Engineer: The target is an acylphosphatase from an unclassified Minwuia, with this sequence: MTSEPSDLSALHVVFHGRVQGVWFRGFTCRNAAELGVTGWVRNRLDGTVEAQMVGEGRQINELLRRCRKGPPAAKVEQAIGQPGPLPDPLPTGFRQRDTI

The starting antibody Fv, numbered sequentially along each chain, is: VH: QVQLQQSGAELVRAGSSVKMSCKASGYNFNRGSMNWVKQRPGQGLEWIGYIFVYVGKISYNEKFKGKTTLTVDRSSSTAYMQLRSLTSEDAAVYFCARTVLIFGDDDVIYDPSWGQGTTLTVSS VL: DIQMTQTTSSLSASLGDRVTISCRASQDIGNGLNWYQQKPDGTVKLLIYYTDVLGSGVPSRFSGSGSGTDYSLTISNLEHEDIATYFCQQYRYLPATFGGGTKLEIK

Backbone model:
Amino acid sequence: MTSEPSDLSALHVVFHGRVQGVWFRGFTCRNAAELGVTGWVRNRLDGTVEAQMVGEGRQINELLRRCRKGPPAAKVEQAIGQPGPLPDPLPTGFRQRDTI
Amino acid sequence: QVQLQQSGAELVRAGSSVKMSCKASGYNFNRGSMNWVKQRPGQGLEWIGYIFVYVGKISYNEKFKGKTTLTVDRSSSTAYMQLRSLTSEDAAVYFCARTVLIFGDDDVIYDPSWGQGTTLTVSS
Amino acid sequence: DIQMTQTTSSLSASLGDRVTISCRASQDIGNGLNWYQQKPDGTVKLLIYYTDVLGSGVPSRFSGSGSGTDYSLTISNLEHEDIATYFCQQYRYLPATFGGGTKLEIK
Repeated sequence: MTSEPSDLSALHVVFHGRVQGVWFRGFTCRNAAELGVTGWVRNRLDGTVEAQMVGEGRQINELLRRCRKGPPAAKVEQAIGQPGPLPDPLPTGFRQRDTI
Repeated sequence: QVQLQQSGAELVRAGSSVKMSCKASGYNFNRGSMNWVKQRPGQGLEWIGYIFVYVGKISYNEKFKGKTTLTVDRSSSTAYMQLRSLTSEDAAVYFCARTVLIFGDDDVIYDPSWGQGTTLTVSS
Repeated sequence: DIQMTQTTSSLSASLGDRVTISCRASQDIGNGLNWYQQKPDGTVKLLIYYTDVLGSGVPSRFSGSGSGTDYSLTISNLEHEDIATYFCQQYRYLPATFGGGTKLEIK
């Protein structure tokens, strides 16, 4: 019998501001890997960055804190999230996806 | 002021379909989620699903996946719910409800607003 | 699905009273707990989110508490406008689920 860890959460988030062309996706992938957060990040054609984050609540919160500060050239004005179901299957890493 | 104006009461034959609307005003419709909730008399509240409008992601309560279709029209700031193959079990009041949840150090802004409800009656 | 239980289905109290409404989850939901008020005319309003954070424009006589599986809503200095049914809702896991409600009446 398997069960989900009680601390594991999933968050679907959109970052607004100067977040494209400033290494934001690379920054997010690097920090997610350091924190053990899995999922993905991608640019959107409207100028925003979209991510799916899976991890413990503290890890997700720290990733959000780092992303809100961002790399030097970025200016994150807002991060809007929707808590969601854990994805099935659970992701096994954090990677960039194609722009949409 | 945020307002969610739902379409009027419906009387619909068993076996047919119905599509309800929820028109939003007073906020940026594209920055939030629209939820739908069912309330049968004396039986409490059931969450049906949501659309995270900005990205177009839809998540359904599994119980409702074969019964419902959620859509939005961004140009009119209107969310829709279609119910199909109606039975007496579908007779209820249906609410739309907006949510916005912001994560970070600054603020968690959680400001849900509910529509007034749409009553659905199903006839044999 | 996570079952949310409100064991008290109705509650009668006097003006000025303090009442506590309980909600139990079938498993740990952390701080993923909301409270809603449904007035007799059917309108629904958020009272509390994240277990204990007041919603916008909600009077401070409302408060929430709890953790793990046990949660409560406290209403101090009961007023006529507090006549309503109160629902808890967990949103930590999908599907989001609601308690059965506690109807508050003022005698």

How does it sit?

Analyst: The structures here are modelled, so every effect on binding is a prediction. Heavy-chain CDR-H1 and CDR-H2 cover the target's sheet around His12, Val14, His16, Ile80 and Gln82. CDR-H3 pairs backbones with target Gly81 and reaches helical Leu64 and Arg68. Light-chain CDR-L3 meets target Ser6, Leu8 and Pro85.

Engineer: What does heavy-chain Y50N/K57S do? In CDR-H2, Tyr50 rests against target Gln82, and Lys57 grazes target His12.

Analyst: Predicted affinity is essentially unchanged. Asn50 hydrogen-bonds to Gln82, perhaps making up for the ring, while Ser57 has no lasting contact. The starting design remains the parent.

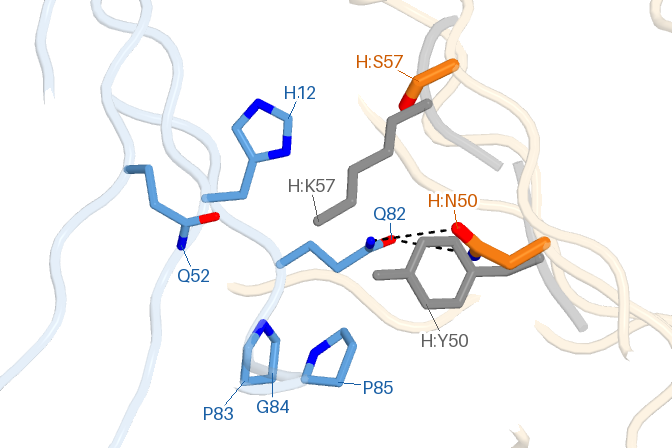
Heavy-chain Y50N/K57S near target Gln82 and His12, with old side chains gray, new ones orange and target residues blue. Throughout, dashed lines are the polar contacts of just the one model drawn; the description keeps to bonds found in a majority of the models.

Engineer: And heavy-chain V55Q? This CDR-H2 valine lies against target Arg44 and Glu50.

Analyst: The variant is less likely to bind, by the model, and is dropped. Its pose is too uncertain to read contacts from, though a compact side chain may fit better here.

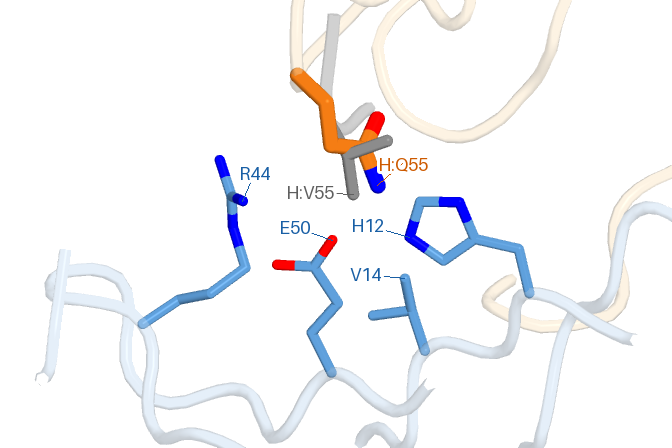
Heavy-chain V55Q laid onto the parent's pose, near target Arg44 and Glu50.

Engineer: Take heavy-chain G104K with light-chain G32N. Gly104 in CDR-H3 skims target Arg68, and Gly32 in CDR-L1 has no consistent contact.

Analyst: Predicted affinity increases greatly, making this the parent. Lys104 only brushes target Arg68, Glu77 and Gln78. Asn32 nestles against target Ser9 and hydrogen-bonds to it and the Leu8 backbone. That anchor is a plausible cause, but this step cannot separate the changes.

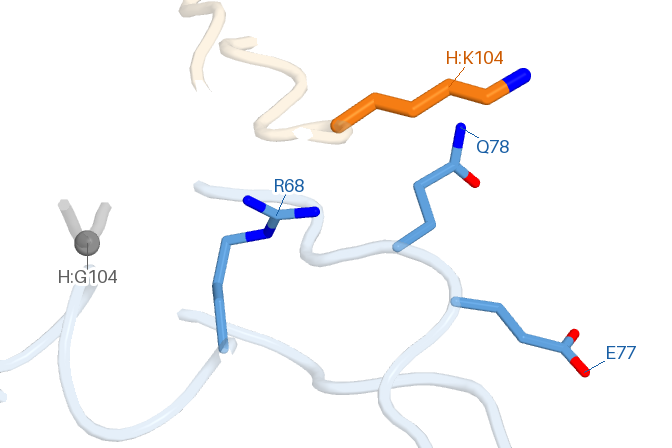
Heavy-chain G104K near target Arg68, Glu77 and Gln78, with the old binder laid onto the new pose.

Engineer: What about heavy-chain F52Y with light-chain N31E? Phe52 in CDR-H2 contacts target His12 and Gln82, while Asn31 in CDR-L1 just reaches target Asp7.

Analyst: The pair is much less likely to bind, by the model, and is discarded. Tyr52 contacts His12 and Val14 but leaves Gln82, as does heavy-chain Tyr50. Glu31 sits near Asp7. A poorly accommodated hydroxyl, repulsion between acids, or both could be responsible.

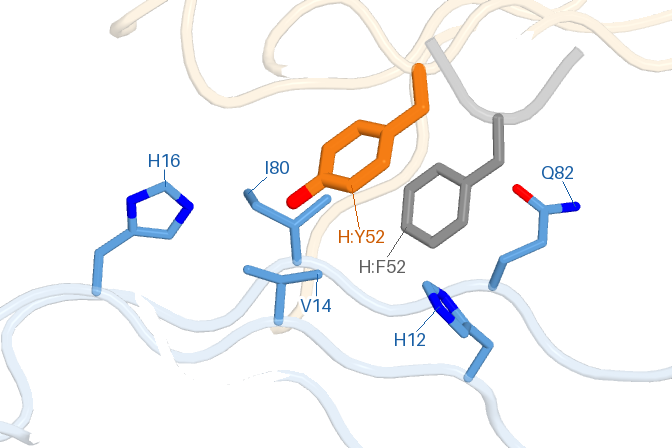
Heavy-chain F52Y among target His12, Val14 and Gln82.

Engineer: Consider heavy-chain F103T with light-chain N32D. Phe103 in CDR-H3 touches target Leu11, Leu64, Arg68 and Ala79, pairing backbones with Ala79. Asn32 holds Leu8 and Ser9.

Analyst: Predicted affinity decreases, so the parent stays. Thr103 keeps Arg68 and the backbone pairing but loses both leucines. Asp32 bonds only to Ser9, probably because a carboxylate cannot donate a hydrogen bond to the Leu8 backbone. Either change could carry the cost.

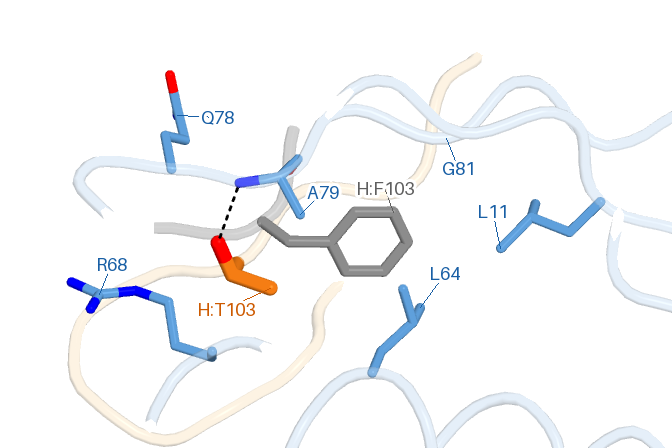
Heavy-chain F103T near target Leu11, Leu64, Arg68 and Ala79.

Engineer: And heavy-chain F103L alone, replacing that same ring between the target's strands and helix?

Analyst: This one is more likely to bind, by the model, and becomes the parent. Leu103 keeps target Leu64 and Arg68, while heavy-chain Leu101 picks up target Leu11 and heavy-chain Tyr110 meets target Pro83. A smaller hydrophobic side chain may let the loop settle better.

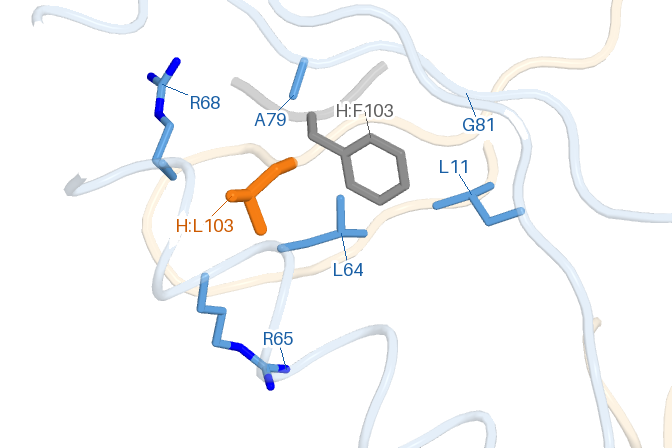
Heavy-chain F103L beside target Leu11, Leu64 and Arg68.

Engineer: How does heavy-chain V55H fare with light-chain L94Y? Val55 touches target Glu50, and Leu94 in CDR-L3 touches target Pro85.

Analyst: Predicted affinity decreases, and neither is kept. His55 hydrogen-bonds to target Arg44, and Tyr94 to Gln82 and the Pro83 and Gly84 backbone. However, heavy-chain Arg31 loses target Gln78 and Ile80, and heavy-chain Tyr54 loses its bond to Asp46. The larger residues may gain contacts by displacing existing ones.

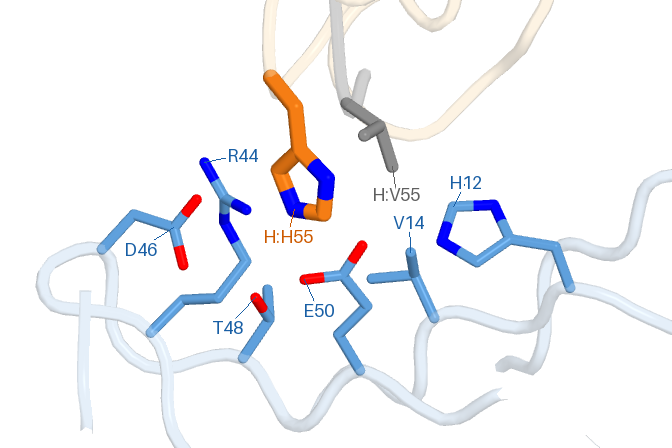
Heavy-chain V55H near target Val14, Arg44 and Glu50.

Engineer: Suppose we take heavy-chain F52N with light-chain Y93V. Phe52 lies on target His12 and Gln82, and Tyr93 in CDR-L3 on target Leu86.

Analyst: A large decrease in predicted affinity leaves the parent in place. Asn52 barely reaches His12, and Val93 only grazes target Pro85. Both aromatic contacts disappear, so the lost packing probably matters, in unknown shares.

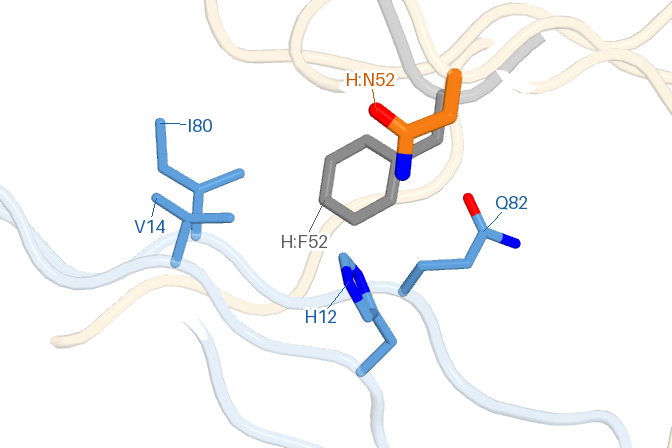
Heavy-chain F52N near target His12 and Gln82.

Engineer: What of heavy-chain Y54E with light-chain N31K? Tyr54 in CDR-H2 covers target Val14, His16, Asp46 and Thr48, hydrogen-bonding to Asp46. Asn31 skims target Ser6 and Asp7.

Analyst: Predicted affinity increases, and both pass into the new parent. Glu54 keeps Val14 and hydrogen-bonds to His16, Lys31 forms a salt bridge with Asp7, and heavy-chain Phe52 gains target Ile80. Lysine complements Asp7 where glutamate would repel it, though neither change is isolated.

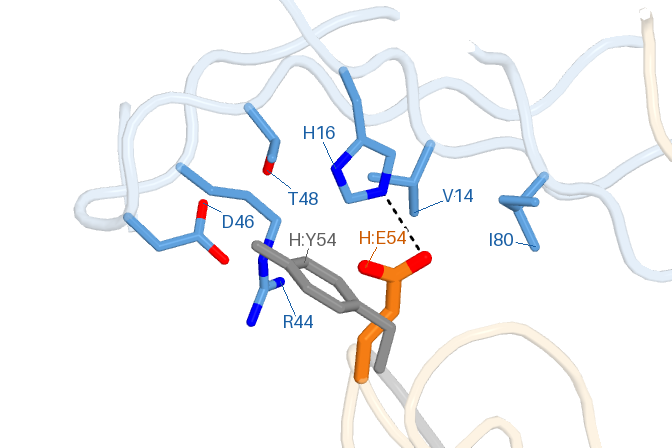
Heavy-chain Y54E near target Val14, His16 and Asp46.

Engineer: And light-chain D28N/Y49D? Asp28 in CDR-L1 brushes target Pro5 and Ser6, and framework Tyr49 rests on target Pro83.

Analyst: By the model, this is less likely to bind, so it is set aside. Asn28 stays marginal, Asp49 loses contact, and light-chain Arg92 stops packing against target Leu8. Aromatic rings suit proline, making Tyr49 the likelier loss.

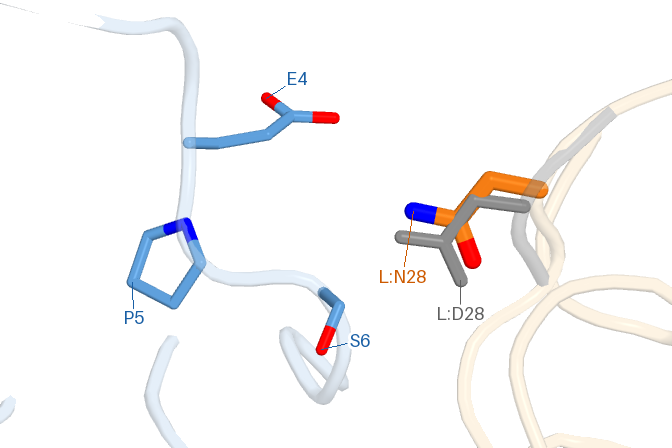
Light-chain D28N near target Glu4, Pro5 and Ser6.

Engineer: What happens with heavy-chain L101Q? This CDR-H3 leucine touches target Leu11, Gly81 and Pro83, and pairs backbones with Gly81.

Analyst: Predicted affinity holds about level, and the parent stands. Gln101 retains all those contacts, suggesting that reach and backbone pairing matter more here than a fully nonpolar tip.

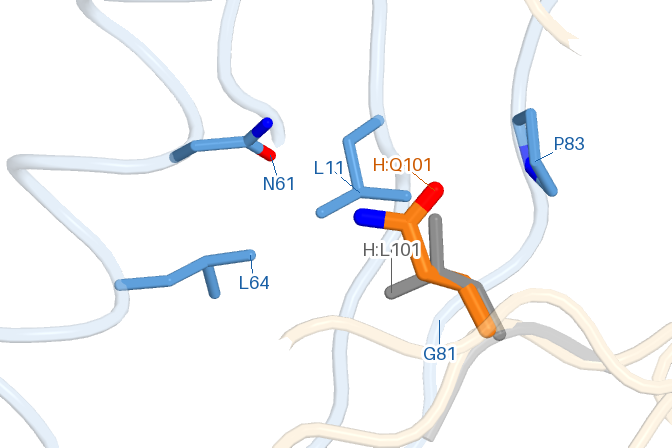
Heavy-chain L101Q among target Leu11, Gly81 and Pro83.

Engineer: How about heavy-chain L103V/D106E? In this parent, Leu103 contacts target Leu64, Arg68 and Ala79, including the Ala79 backbone bond. Asp106 grazes target Arg65.

Analyst: It is about as likely to bind, by the model, and is not adopted. Val103 loses Leu64 but keeps the rest, while Glu106 only brushes Arg68. The Leu64 contact appears dispensable in this setting.

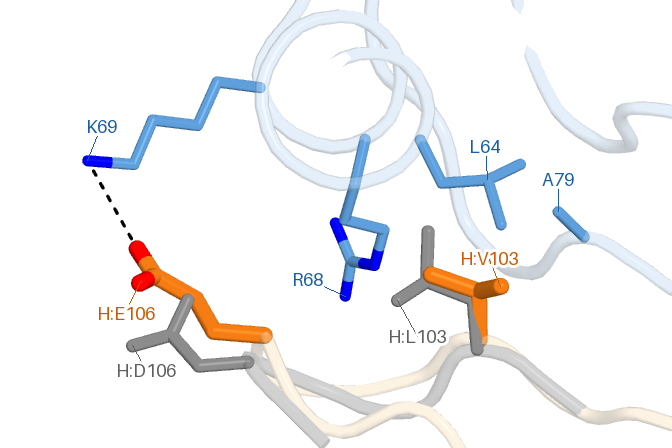
Heavy-chain L103V/D106E near target Leu64, Arg68 and Ala79.

Engineer: And light-chain N32M, where asparagine hydrogen-bonds to target Ser9 and the Leu8 backbone?

Analyst: Predicted affinity decreases sharply, so Asn32 stays. Met32 finds no stable partner and the pose shifts. Some new contacts form, but heavy-chain Thr99 loses target Gln82, and heavy-chain Tyr110 and light-chain Tyr91 leave Pro83. This lone change supports the idea that the amide helps set the Fv's position.

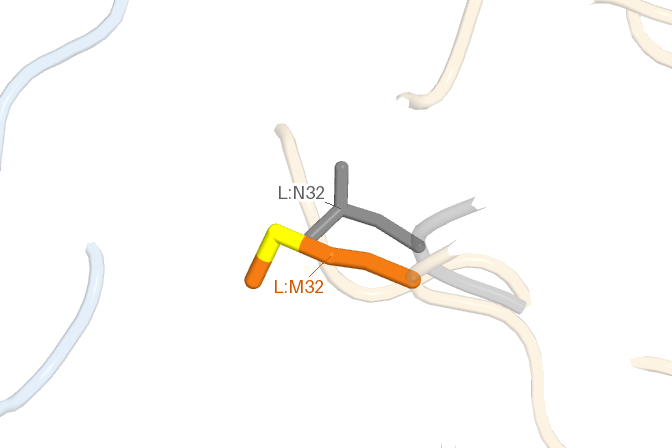
Light-chain N32M with the old binder laid onto the new pose and no target residue close enough to draw.

Engineer: What does heavy-chain K57L do, given that Lys57 hardly reaches target His12?

Analyst: Little happens to predicted affinity, and the parent is retained. Leu57 is just as distant, so this position probably contributes little.

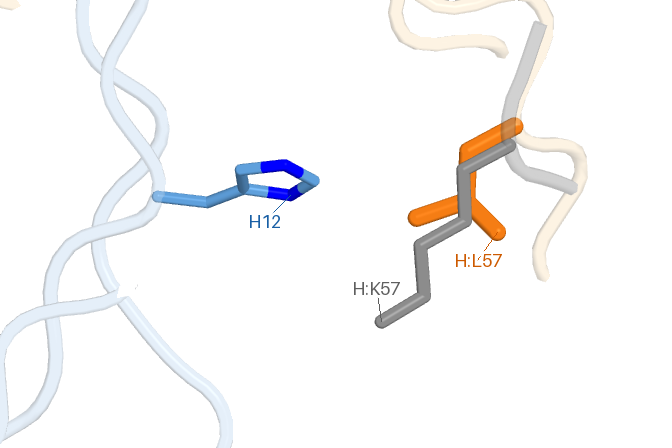
Heavy-chain K57L near target His12.

Engineer: Take heavy-chain R31K with light-chain D28Y. Arg31 in CDR-H1 hydrogen-bonds to target His16 and Gln78 and lies against His16 and Ile80. Asp28 skims target Pro5 and Ser6.

Analyst: The model rates it about equally likely to bind, so the parent continues. Lys31 keeps Gln78 and Ile80 but loses His16, and Tyr28 settles on Pro5. The effects may be small or may cancel.

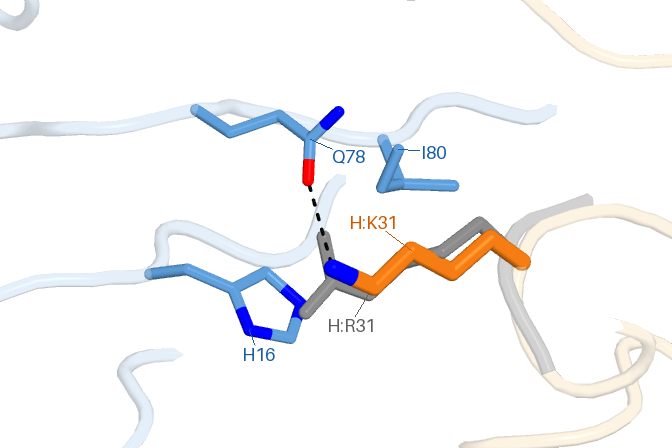
Heavy-chain R31K near target His16, Gln78 and Ile80.

Engineer: And heavy-chain R31S/F52D? Arg31 has those same partners, and Phe52 now spans target His12, Ile80 and Gln82.

Analyst: That is far less likely to bind, by the model, and is dropped. Ser31 barely reaches the sheet and Asp52 loses contact. Heavy-chain Glu54 trades Val14 and His16 for a salt bridge with target Arg44, uncomfortably near Asp46. Short polar residues probably leave this surface uncovered.

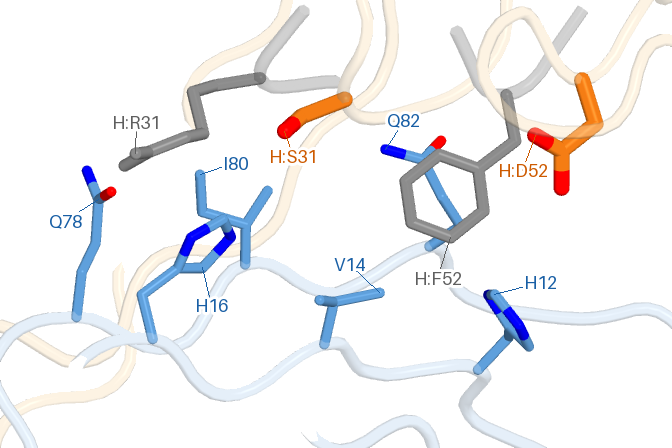
Heavy-chain R31S/F52D near target His12, His16, Ile80 and Gln82.

Engineer: What about heavy-chain Y50L/K57S, with Tyr50 against target Gln82 and Lys57 just reaching His12?

Analyst: Predicted affinity hardly moves, and neither is carried forward. Leu50 only grazes Gln82, Ser57 has no steady partner, and heavy-chain Phe52 loses Ile80. As with asparagine, the ring at position 50 seems optional.

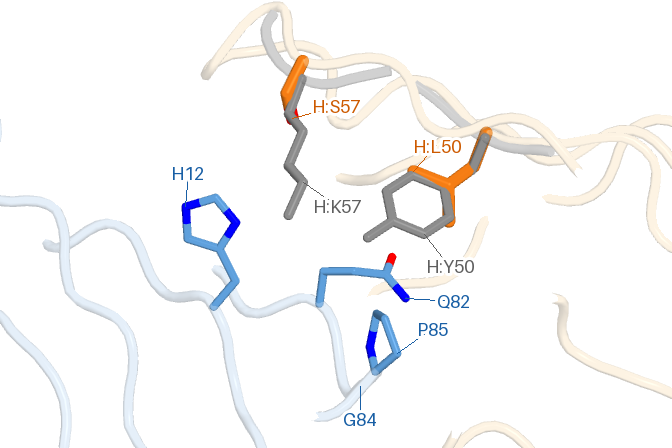
Heavy-chain Y50L/K57S near target Gln82 and His12.

Engineer: How does heavy-chain T99L fare with light-chain D28W? Thr99 in CDR-H3 hydrogen-bonds to target Gln82, and Asp28 brushes Pro5 and Ser6.

Analyst: Predicted affinity decreases, so the parent stays. Trp28 covers target Glu4, Pro5 and Ser6, but Leu99 cannot make the hydrogen bond, and heavy-chain Arg31 and Phe52 lose Ile80. The missing hydroxyl may be responsible, though tryptophan could contribute.

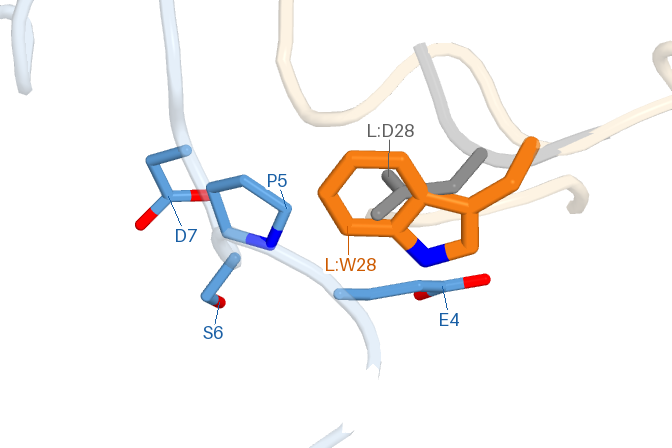
Light-chain D28W near target Glu4, Pro5 and Ser6.

Engineer: Which design comes out best?

Analyst: The one carrying heavy-chain Y54E/F103L/G104K and light-chain N31K/G32N. Its modelled interface is confident, and its predicted affinity is far above the start's. Its sequence is: VH: QVQLQQSGAELVRAGSSVKMSCKASGYNFNRGSMNWVKQRPGQGLEWIGYIFVEVGKISYNEKFKGKTTLTVDRSSSTAYMQLRSLTSEDAAVYFCARTVLILKDDDVIYDPSWGQGTTLTVSS VL: DIQMTQTTSSLSASLGDRVTISCRASQDIGKNLNWYQQKPDGTVKLLIYYTDVLGSGVPSRFSGSGSGTDYSLTISNLEHEDIATYFCQQYRYLPATFGGGTKLEIK

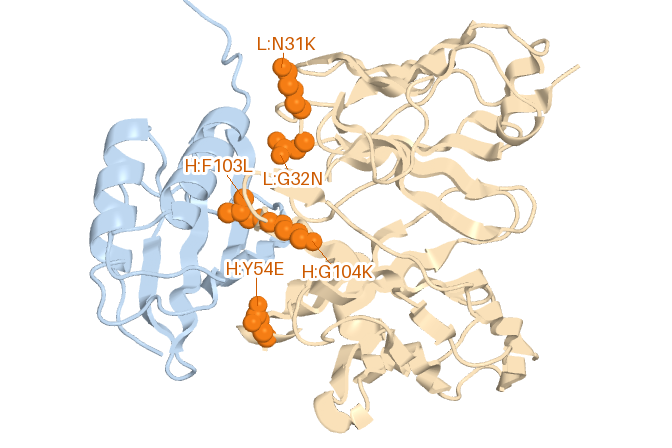
The final complex, with the target pale blue, the binder pale orange and side chains that differ from the start as orange spheres.

Engineer: So what does this target want from a binder?

Analyst: The predictions favor an amide at light-chain 32 for target Leu8 and Ser9, and a leucine at heavy-chain 103 against the helix, with valine tolerated. CDR-H3 keeps its backbone pairing with target Ala79 and Gly81.

Mostly from paired changes, they also favor heavy-chain Phe52 over the sheet, a long basic residue at heavy-chain 31, compact Val55, and Thr99 for target Gln82. Light-chain Lys31 facing target Asp7 and heavy-chain Glu54 facing His16 do well together, and aromatic light-chain Tyr49 and Tyr93 suit Pro83 and Leu86. Heavy-chain 50, 57 and 101 allow some variety.

The predictions argue against polar replacements for heavy-chain Phe52, larger polar residues at heavy-chain 55, an acid facing target Asp7, methionine at light-chain 32, and bulk that adds contacts while dislodging those on the sheet.